Student: The binder covers a surface of helix, strands and loops, where hydrophobic patches lie among charged side chains. The target is a DUF1893 domain-containing protein from Chloroflexota.

Target sequence: MYTDMFSAFLASDDTLRIYQDETLIFSSQKDQLLPLLEYITDYGSEQQPVTLFDKIMGNAAALLAIKATCREVYSPLGSELAIKTLEKFGIEYHLTEIVPYIQRPDGKGMCPMEKLSIGKEPEEFYQEIKTRIEANKK

Starting nanobody: EVQLVESGGGLVQPGGSLTLSCAASGFTFSIILSAWYRQAPGKKRELVAFIFFNGSTNYMDSVKGRFTISRDNAKNSVYLQMNSLRAEDTAVYYCAAVTRVSRKASWGQGTLVTVSS

In silico complex, binder last:
């Protein structure tokens, strides 16, 4: 069952929203994992648990959500890979549709970020993704 | 990639009815959620209703009991039945689809609904 905050998220162009209790503390319309990376890097708020709304909750997003110190996640789409990770770290999740894994945009196989995330710990994955993003900017 | 085309907009008097249609083409198997949004002049776009692949629906309070969203999978189409229309329902109505492959929704170009005496 959806909360009012989740309905508002679905109604928006935001790809990520982060709440502390009922207060919106971060939002972004940027694609892919960039919003989560920016939040972790720029806000570094590991001191207070947050609720995270993401349009796609794949395993890559789940690992970063854990790094961001979330206690629960909401998404219209989640993967079975993400669920295993979220359960391992005790994160409450509310996923409307569940798929085995997140697909590539062309539908031809597993999304590269989903594949890269398999078997990784949250800190390990965060550092790897941050490095890859920084290399692509150069 | 999914393309969306809306139709069915027009001029209607208060209390009247219209049915909007949204035809999807392309990689339609990727769609997990379809929605109708509207944007009145000078206002922010707002969600009207959405329907998940499993058939579950949600409506914003302002349209509950008056609007019905539905889907015909054989025609790759989503509909918005609008009854008891009011002047405040005047807006450009947009169809949107959330797919399992992108965080960003796909959008149609919109269809104008004008409710006026």
């Amino acid at each position: 069952m959806y909360t009012d905050m989740f309905s508002a998220f679905l109604a928006s162009d935001d790809t990520l929203r982060i709440y502390q209790d009922e207060t919106l503390i971060f939002s972004s319309q940027k694609d892919q994992l960039l919003p989560l990376l920016e939040y972790i890097t720029d806000y570094g708020s590991e001191q207070q648990p947050v609720t995270l709304f993401d349009k796609i909750m794949g395993n890559a997003a789940a690992l970063l959500a854990i790094k961001a110190t979330c206690r629960e996640v909401y998404s219209p789409l989640g993967s079975e890979l993400a669920i295993k990770t979220l359960e391992k770290f005790g994160i409450e999740y509310h996923l409307t549709e569940i798929v085995p894994y997140i697909q590539r945009p062309d539908g031809k196989g597993m999304c590269p970020m989903e594949k890269l995330s398999i078997g990784k710990e949250p800190e390990e994955f965060y550092q790897e993704i941050k490095t890859r993003i920084e290399a692509n900017k150069k | 990639e999914v393309q969306l085309v809306e139709s069915g907009g027009g001029l209607v008097q208060p209390g009247g009815s219209l049915t909007l249609s949204c035809a999807a083409s392309g990689f339609t198997f990727s769609i997990i959620l379809s929605a109708w949004y509207r944007q009145a002049p000078g206002k922010k776009r707002e969600l009207v209703a959405f329907i998940f692949f499993n058939g579950s629906t949600n409506y914003m309070d302002s349209v509950k009991g008056r609007f019905t969203i539905s889907r015909d999978n054989a025609k790759n189409s989503v509909y918005l039945q609008m009854n008891s229309l009011r002047a405040e329902d005047t807006a450009v109505y947009y169809c949107a689809a959330v797919t399992r492959v992108s965080r960003k929704a796909s959008w149609g170009q919109g269809t104008l609904v004008t409710v006026s005496s």

Tutor: All structures and binding outcomes here are computed predictions, not laboratory measurements. Numbering is sequential along each chain rather than by an antibody scheme, and swaps always refer to the binder.

Student: Take F50Y+F52Y+R103S. In CDR2, F50 touches target L10 and F52 target T96. In CDR3, R103 lies against target T15, Q32 and K55, forms a salt bridge with D54 and hydrogen-bonds to the I56 backbone. How would affinity compare with the start?

Tutor: Predicted affinity is far lower, with no reliable pose. Serine cannot replace arginine's reach or charge, a plausible cause, though the tyrosines may contribute.

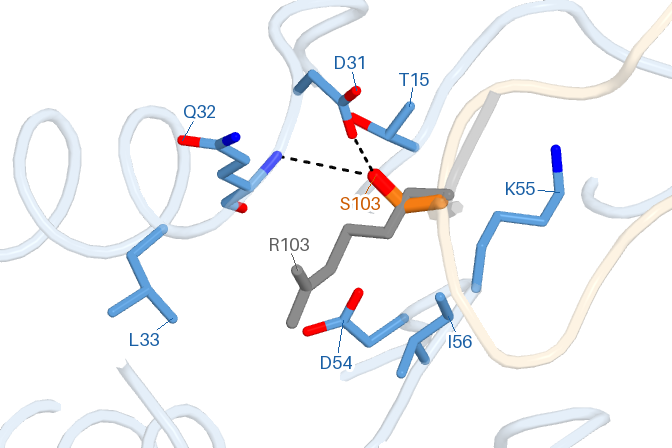
R103S near target D54 and I56, with the old side chain gray, the new one orange and target residues blue. Here and below, any dashes link polar atoms that lie close in one sampled model; the description keeps to bonds found in a majority of the models.

Student: In CDR3, V101 rests on target Q103, R104 and P105, while K104 touches target D31 and hydrogen-bonds to the Q29 backbone. Does V101E+K104Y change the binder's hold?

Tutor: Yes, it is predicted to lose much of its hold, and its placement becomes uncertain. Putting a charge at a packed position may be costly, as may removing lysine from beside an aspartate.

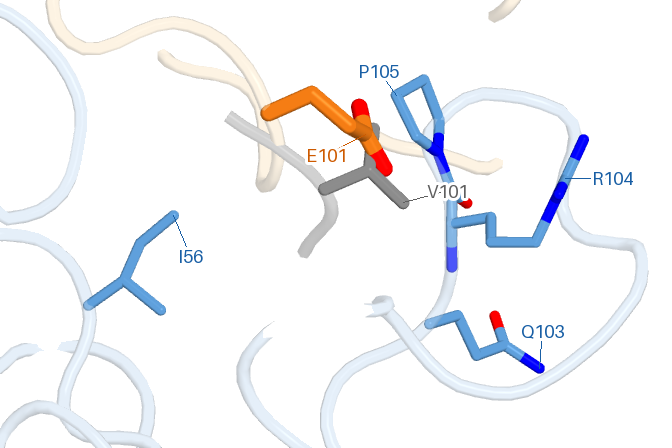
V101E near target Q103, R104 and P105.

Student: I32, in CDR1, contacts target P76, L77 and E97, and F50 meets target L10. Briefly, I32L+F50Y and binding?

Tutor: Predicted binding improves, making this the running best. L32 keeps the same neighbors, while Y50 retains target L10 and adds a hydrogen bond to S7. Either that bond or leucine's shape could explain the gain.

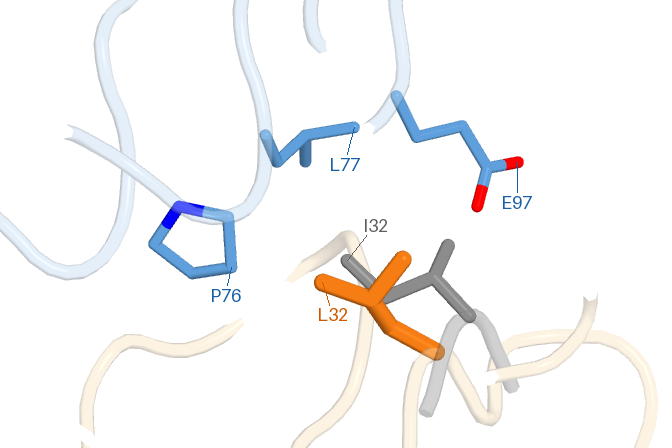
I32L beside target P76, L77 and E97.

Student: F53, in CDR2, grazes target E97. R100, in CDR3, forms a salt bridge with that glutamate and leans on target L77. Is F53L+R100F a poorer binder than the running best?

Tutor: Yes, far poorer in the prediction, with no dependable pose. Phenylalanine cannot pair with glutamate's charge, so the lost salt bridge is a likely factor.

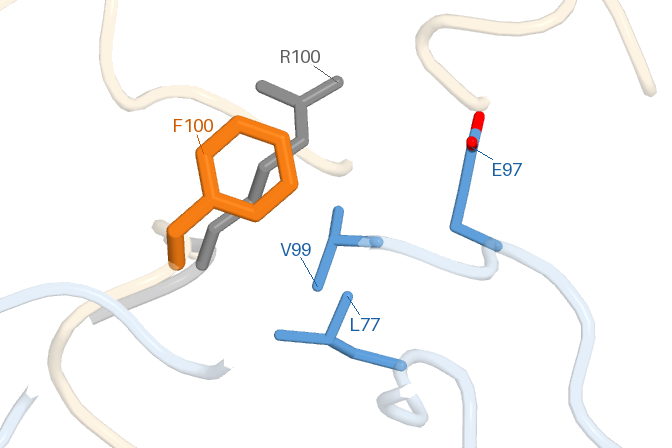
R100F near target L77, E97 and V99.

Student: F29, in CDR1, has no stable target contact. Y50 meets target S7 and L10, and F52 now covers target L10, P76 and T96. Is F29S+Y50F+F52L harmful or helpful?

Tutor: Helpful, as modelled, and it becomes the running best. S29 makes no lasting contact, F50 keeps target L10 without the S7 bond, and L52 only brushes target L10 and T96. These contacts don't explain the gain, but they suggest the S7 bond is dispensable.

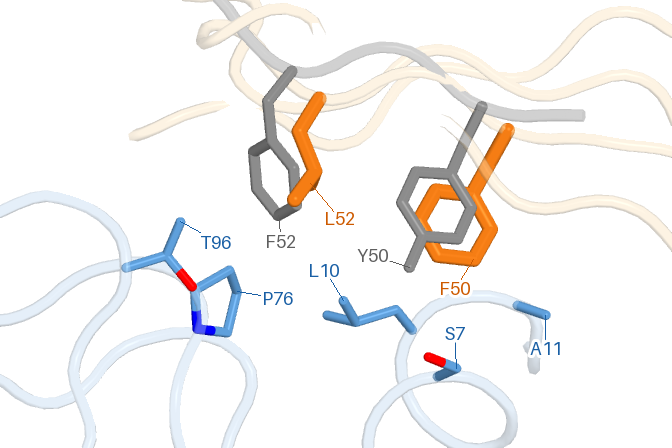
F52L and Y50F near target S7, L10, P76 and T96.

Student: Imagine L52T+N58T, both in CDR2. L52 lightly touches target L10 and T96, and N58 skims target S7. How would affinity compare?

Tutor: It is predicted to be lower than the running best's. Neither threonine keeps a steady contact, so even light touches along this edge may count.

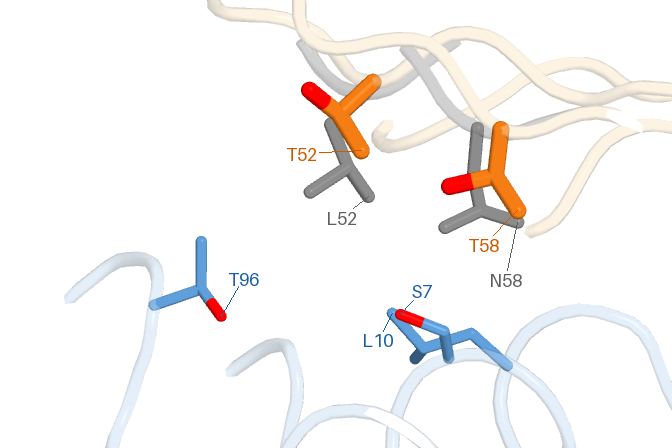
L52T and N58T near target S7, L10 and T96.

Student: F50 sits on target L10, L52 brushes target L10 and T96, and F53 now presses against target E97. Does F50Y+L52F+F53S hold on any differently?

Tutor: Not really; the computed hold is similar, so the running best stays. Y50 keeps target L10, F52 covers target L10, P76 and T96, and S53 hydrogen-bonds to target E97. Binder Y37 gains a bond to the target L10 backbone, while binder L33 loses contact with that leucine. Gains and losses may cancel.

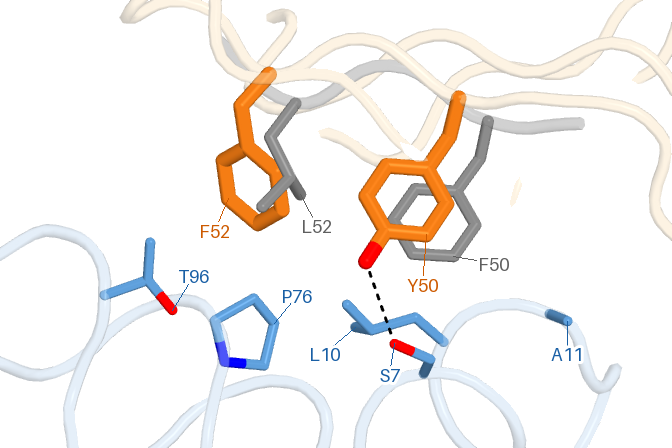
L52F and F50Y near target L10, P76 and T96.

Student: In CDR1, F27 lies on target D106 and G107, and L32 on target P76 and E97. What does F27Y+L32N do to binding?

Tutor: It has little predicted effect and is not carried forward. Y27 keeps its neighbors and adds a hydrogen bond to target Q103, while N32 trades packing for one to target E97. Such bonds may only repay the cost of displacing water.

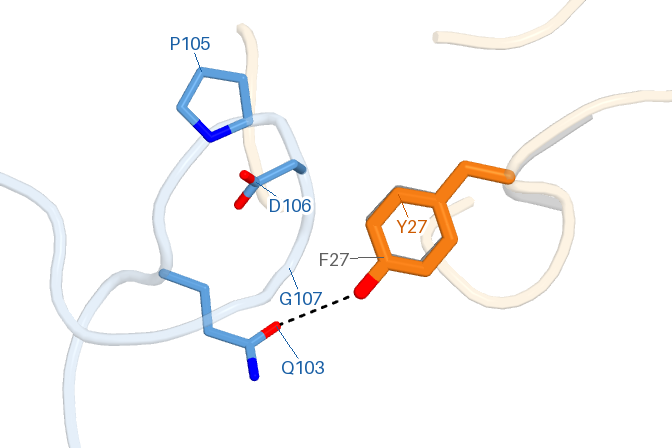
F27Y near target Q103, D106 and G107.

Student: With F50 on target L10 and R100 on target L77 and E97, is F50P+R100Y a poorer binder?

Tutor: Yes, it is predicted to be much poorer, and no trustworthy pose emerges. Tyrosine cannot form the salt bridge, and proline may distort the binder's strand.

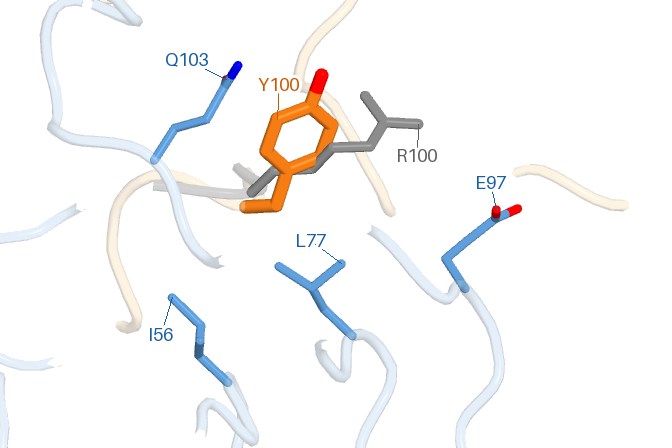
R100Y near target L77 and E97.

Student: L32 touches target P76 and E97, V101 the target loop from Q103 to P105, and K104 target T15, Q29 and D31. Does L32F+V101S+K104G help or harm the complex?

Tutor: It does great harm in the prediction, leaving the pose unresolved. Phenylalanine may crowd its site, serine offers less hydrophobic surface, and glycine may loosen CDR3. Their effects cannot be separated.

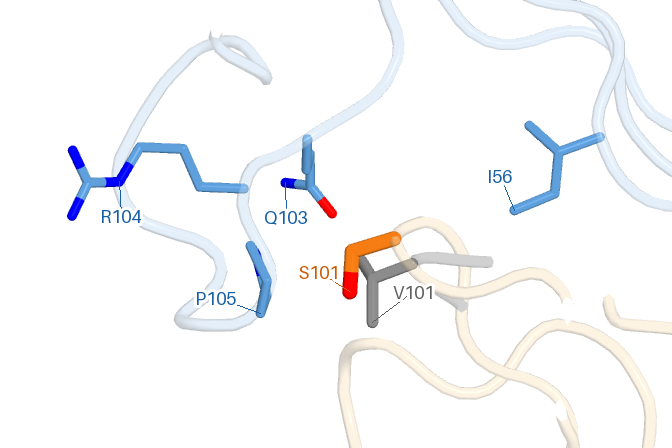
V101S near target Q103, R104 and P105.

Student: Consider N58Q+R103I+K104H. N58 grazes target S7, R103 bonds to target D54 and I56, and K104 to the target Q29 backbone. How would affinity compare?

Tutor: Expected affinity is far lower, without a convincing pose. Isoleucine cannot make arginine's polar bonds, and histidine is shorter than lysine and mostly uncharged, so CDR3 probably loses its anchorage.

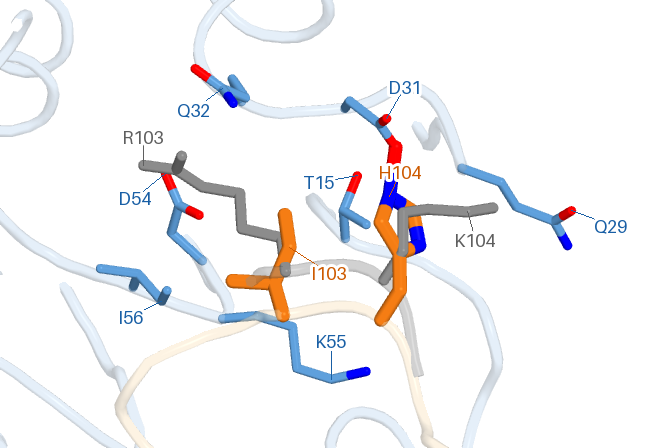
R103I and K104H near target Q29, D31, D54 and I56.

Student: F53 rests on target E97, and R103 pairs with target D54. Does F53R+R103V alter the hold?

Tutor: Yes, the modelled hold weakens sharply, and the binder cannot be placed with confidence. An arginine near target E97 apparently cannot make up for removing the one at D54.

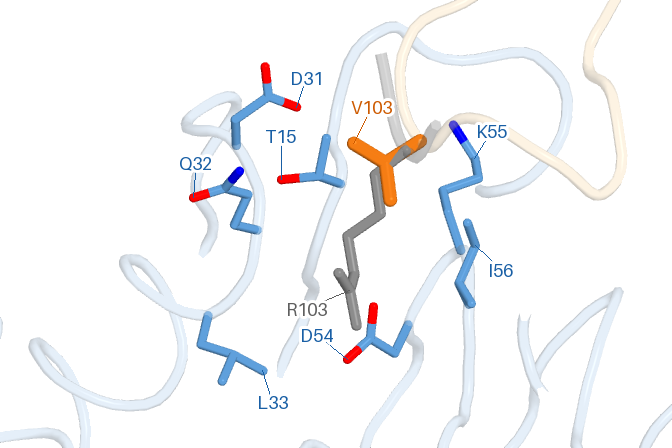
R103V near target D54, K55 and I56.

Student: F53 again starts on target E97, while S102, in CDR3, just reaches target D31 and I56. Briefly, F53I+S102T and binding?

Tutor: Predicted binding is badly impaired. I53 only skims target E97, T102 brushes target I56 and P105, and binder L33 leaves target L10. These modest shifts don't fully explain so large a drop. Both new side chains branch near the backbone, which might strain their loops.

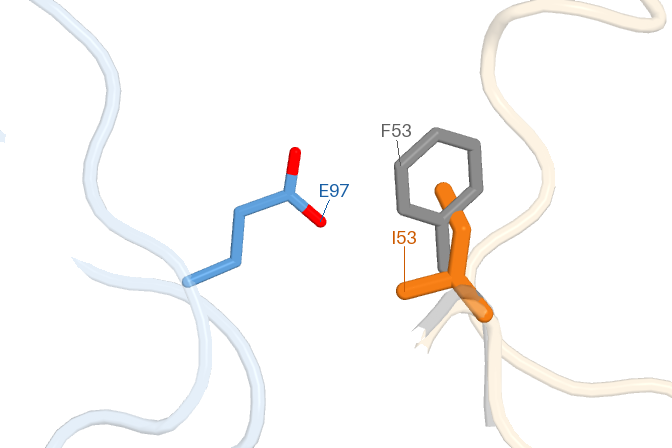
F53I beside target E97.

Student: L33, in CDR1, touches target L10, while F53 and R100 both meet target E97. Is L33V+F53Y+R100Y a poorer binder?

Tutor: Yes, by a wide predicted margin, with no clear pose. Losing the R100 salt bridge is again a suspect, though the accompanying swaps may share the blame.

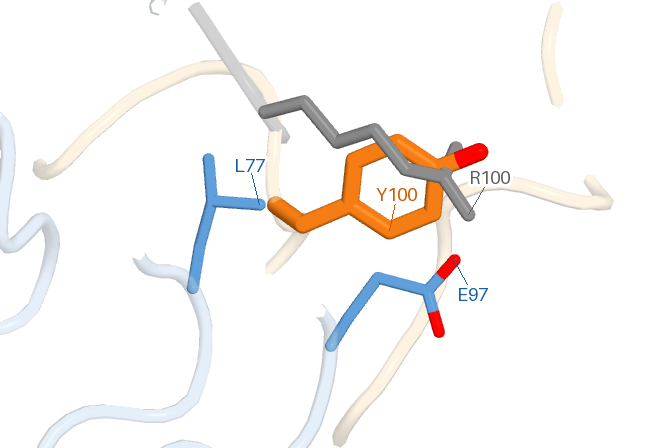
R100Y beside target L77 and E97.

Student: L52 makes only glancing contact with target L10 and T96, and V98, in CDR3, has no steady partner. Is L52F+V98L harmful or helpful?

Tutor: It is predicted to help, and this design becomes the running best. F52 lies against target Y2, P76 and T96, and L98 reaches target K55, although binder L33 loses target L10. The larger side chains probably fill spare space, with leucine suiting lysine's hydrocarbon stem. Neither earns the credit alone.

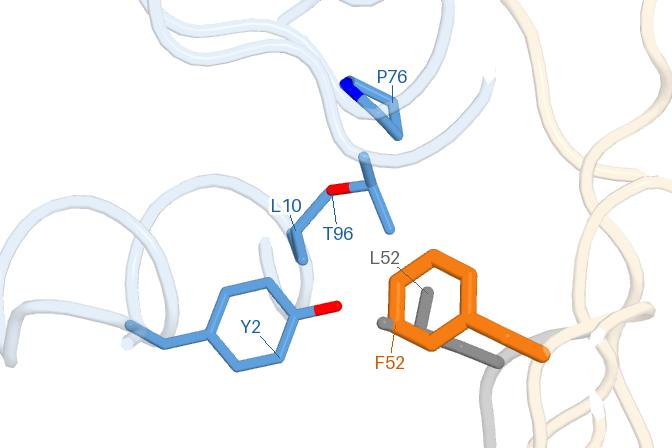
L52F near target Y2, L10, P76 and T96.

Student: Imagine S56Y+R103F. S56, in CDR2, has no lasting contact, while R103 still bonds to target D54 and I56. How would affinity compare?

Tutor: Computed affinity is far below the running best's, and the pose is uncertain. Phenylalanine supplies bulk without charge or hydrogen bonds, suggesting that bulk is insufficient here.

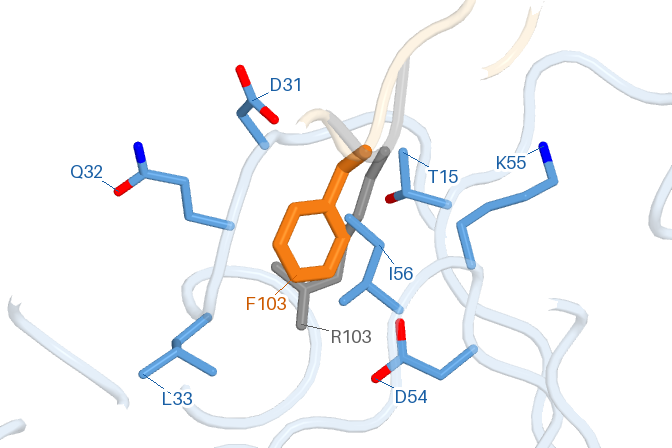
R103F near target Q32, D54 and I56.

Student: F52 covers target Y2, P76 and T96, and V101 meets target Q103, R104 and P105. Does F52S+V101D hold on differently?

Tutor: Yes, far more weakly by prediction, with no settled pose. Serine gives up the aromatic surface, and aspartate may be costly to bury, even near target R104.

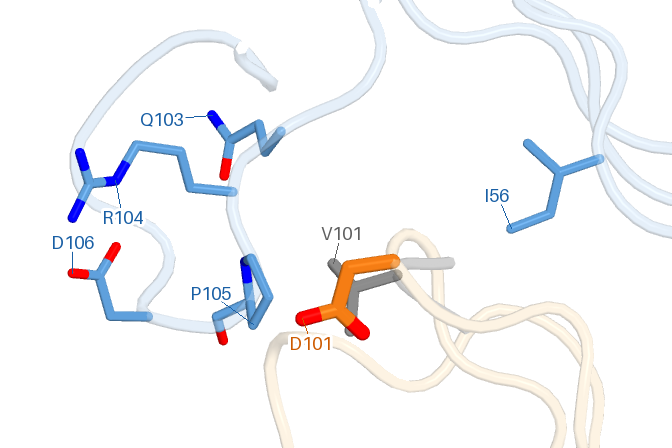
V101D near target Q103, R104, P105 and D106.

Student: Which design ranks highest overall?

Tutor: The one produced by L52F+V98L, which is predicted to bind far better than the start. Its net changes are F29S+I32L+V98L, since positions 50 and 52 both return to phenylalanine.

Final sequence: EVQLVESGGGLVQPGGSLTLSCAASGFTSSILLSAWYRQAPGKKRELVAFIFFNGSTNYMDSVKGRFTISRDNAKNSVYLQMNSLRAEDTAVYYCAALTRVSRKASWGQGTLVTVSS

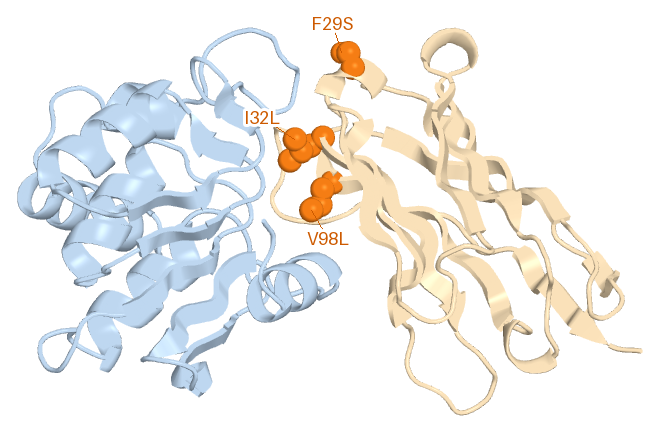
The whole final complex, with the target pale blue, the binder pale orange and side chains that differ from the start as orange spheres.

Student: What does this target want from a binder?

Tutor: The predictions favor a CDR3 with arginines at 100 and 103, paired with target E97 and D54 respectively. They also favor a small hydrophobic residue at 101 against the target loop around P105, and lysine at 104 beside target Q29 and D31. Every design changing one of these four fares far worse, although always with other swaps present.

Around them, the favored design has hydrophobic packing: F27 on target P105 to G107, L32 on target P76 and L77, F50 on target L10, F52 on target Y2, P76 and T96, and L98 on target K55. Framework Y37, R45 and L47 meet target L10, A11 and D13, but their importance is untested.

In combination, the predictions tolerate tyrosine at binder positions 27 and 50, asparagine at 32, leucine at 52 and serine at 53, though extra hydrogen bonds bring no dependable gain. They argue against uncharged replacements for either arginine, acidic residues at 101, and the pairs F53I+S102T and L52T+N58T.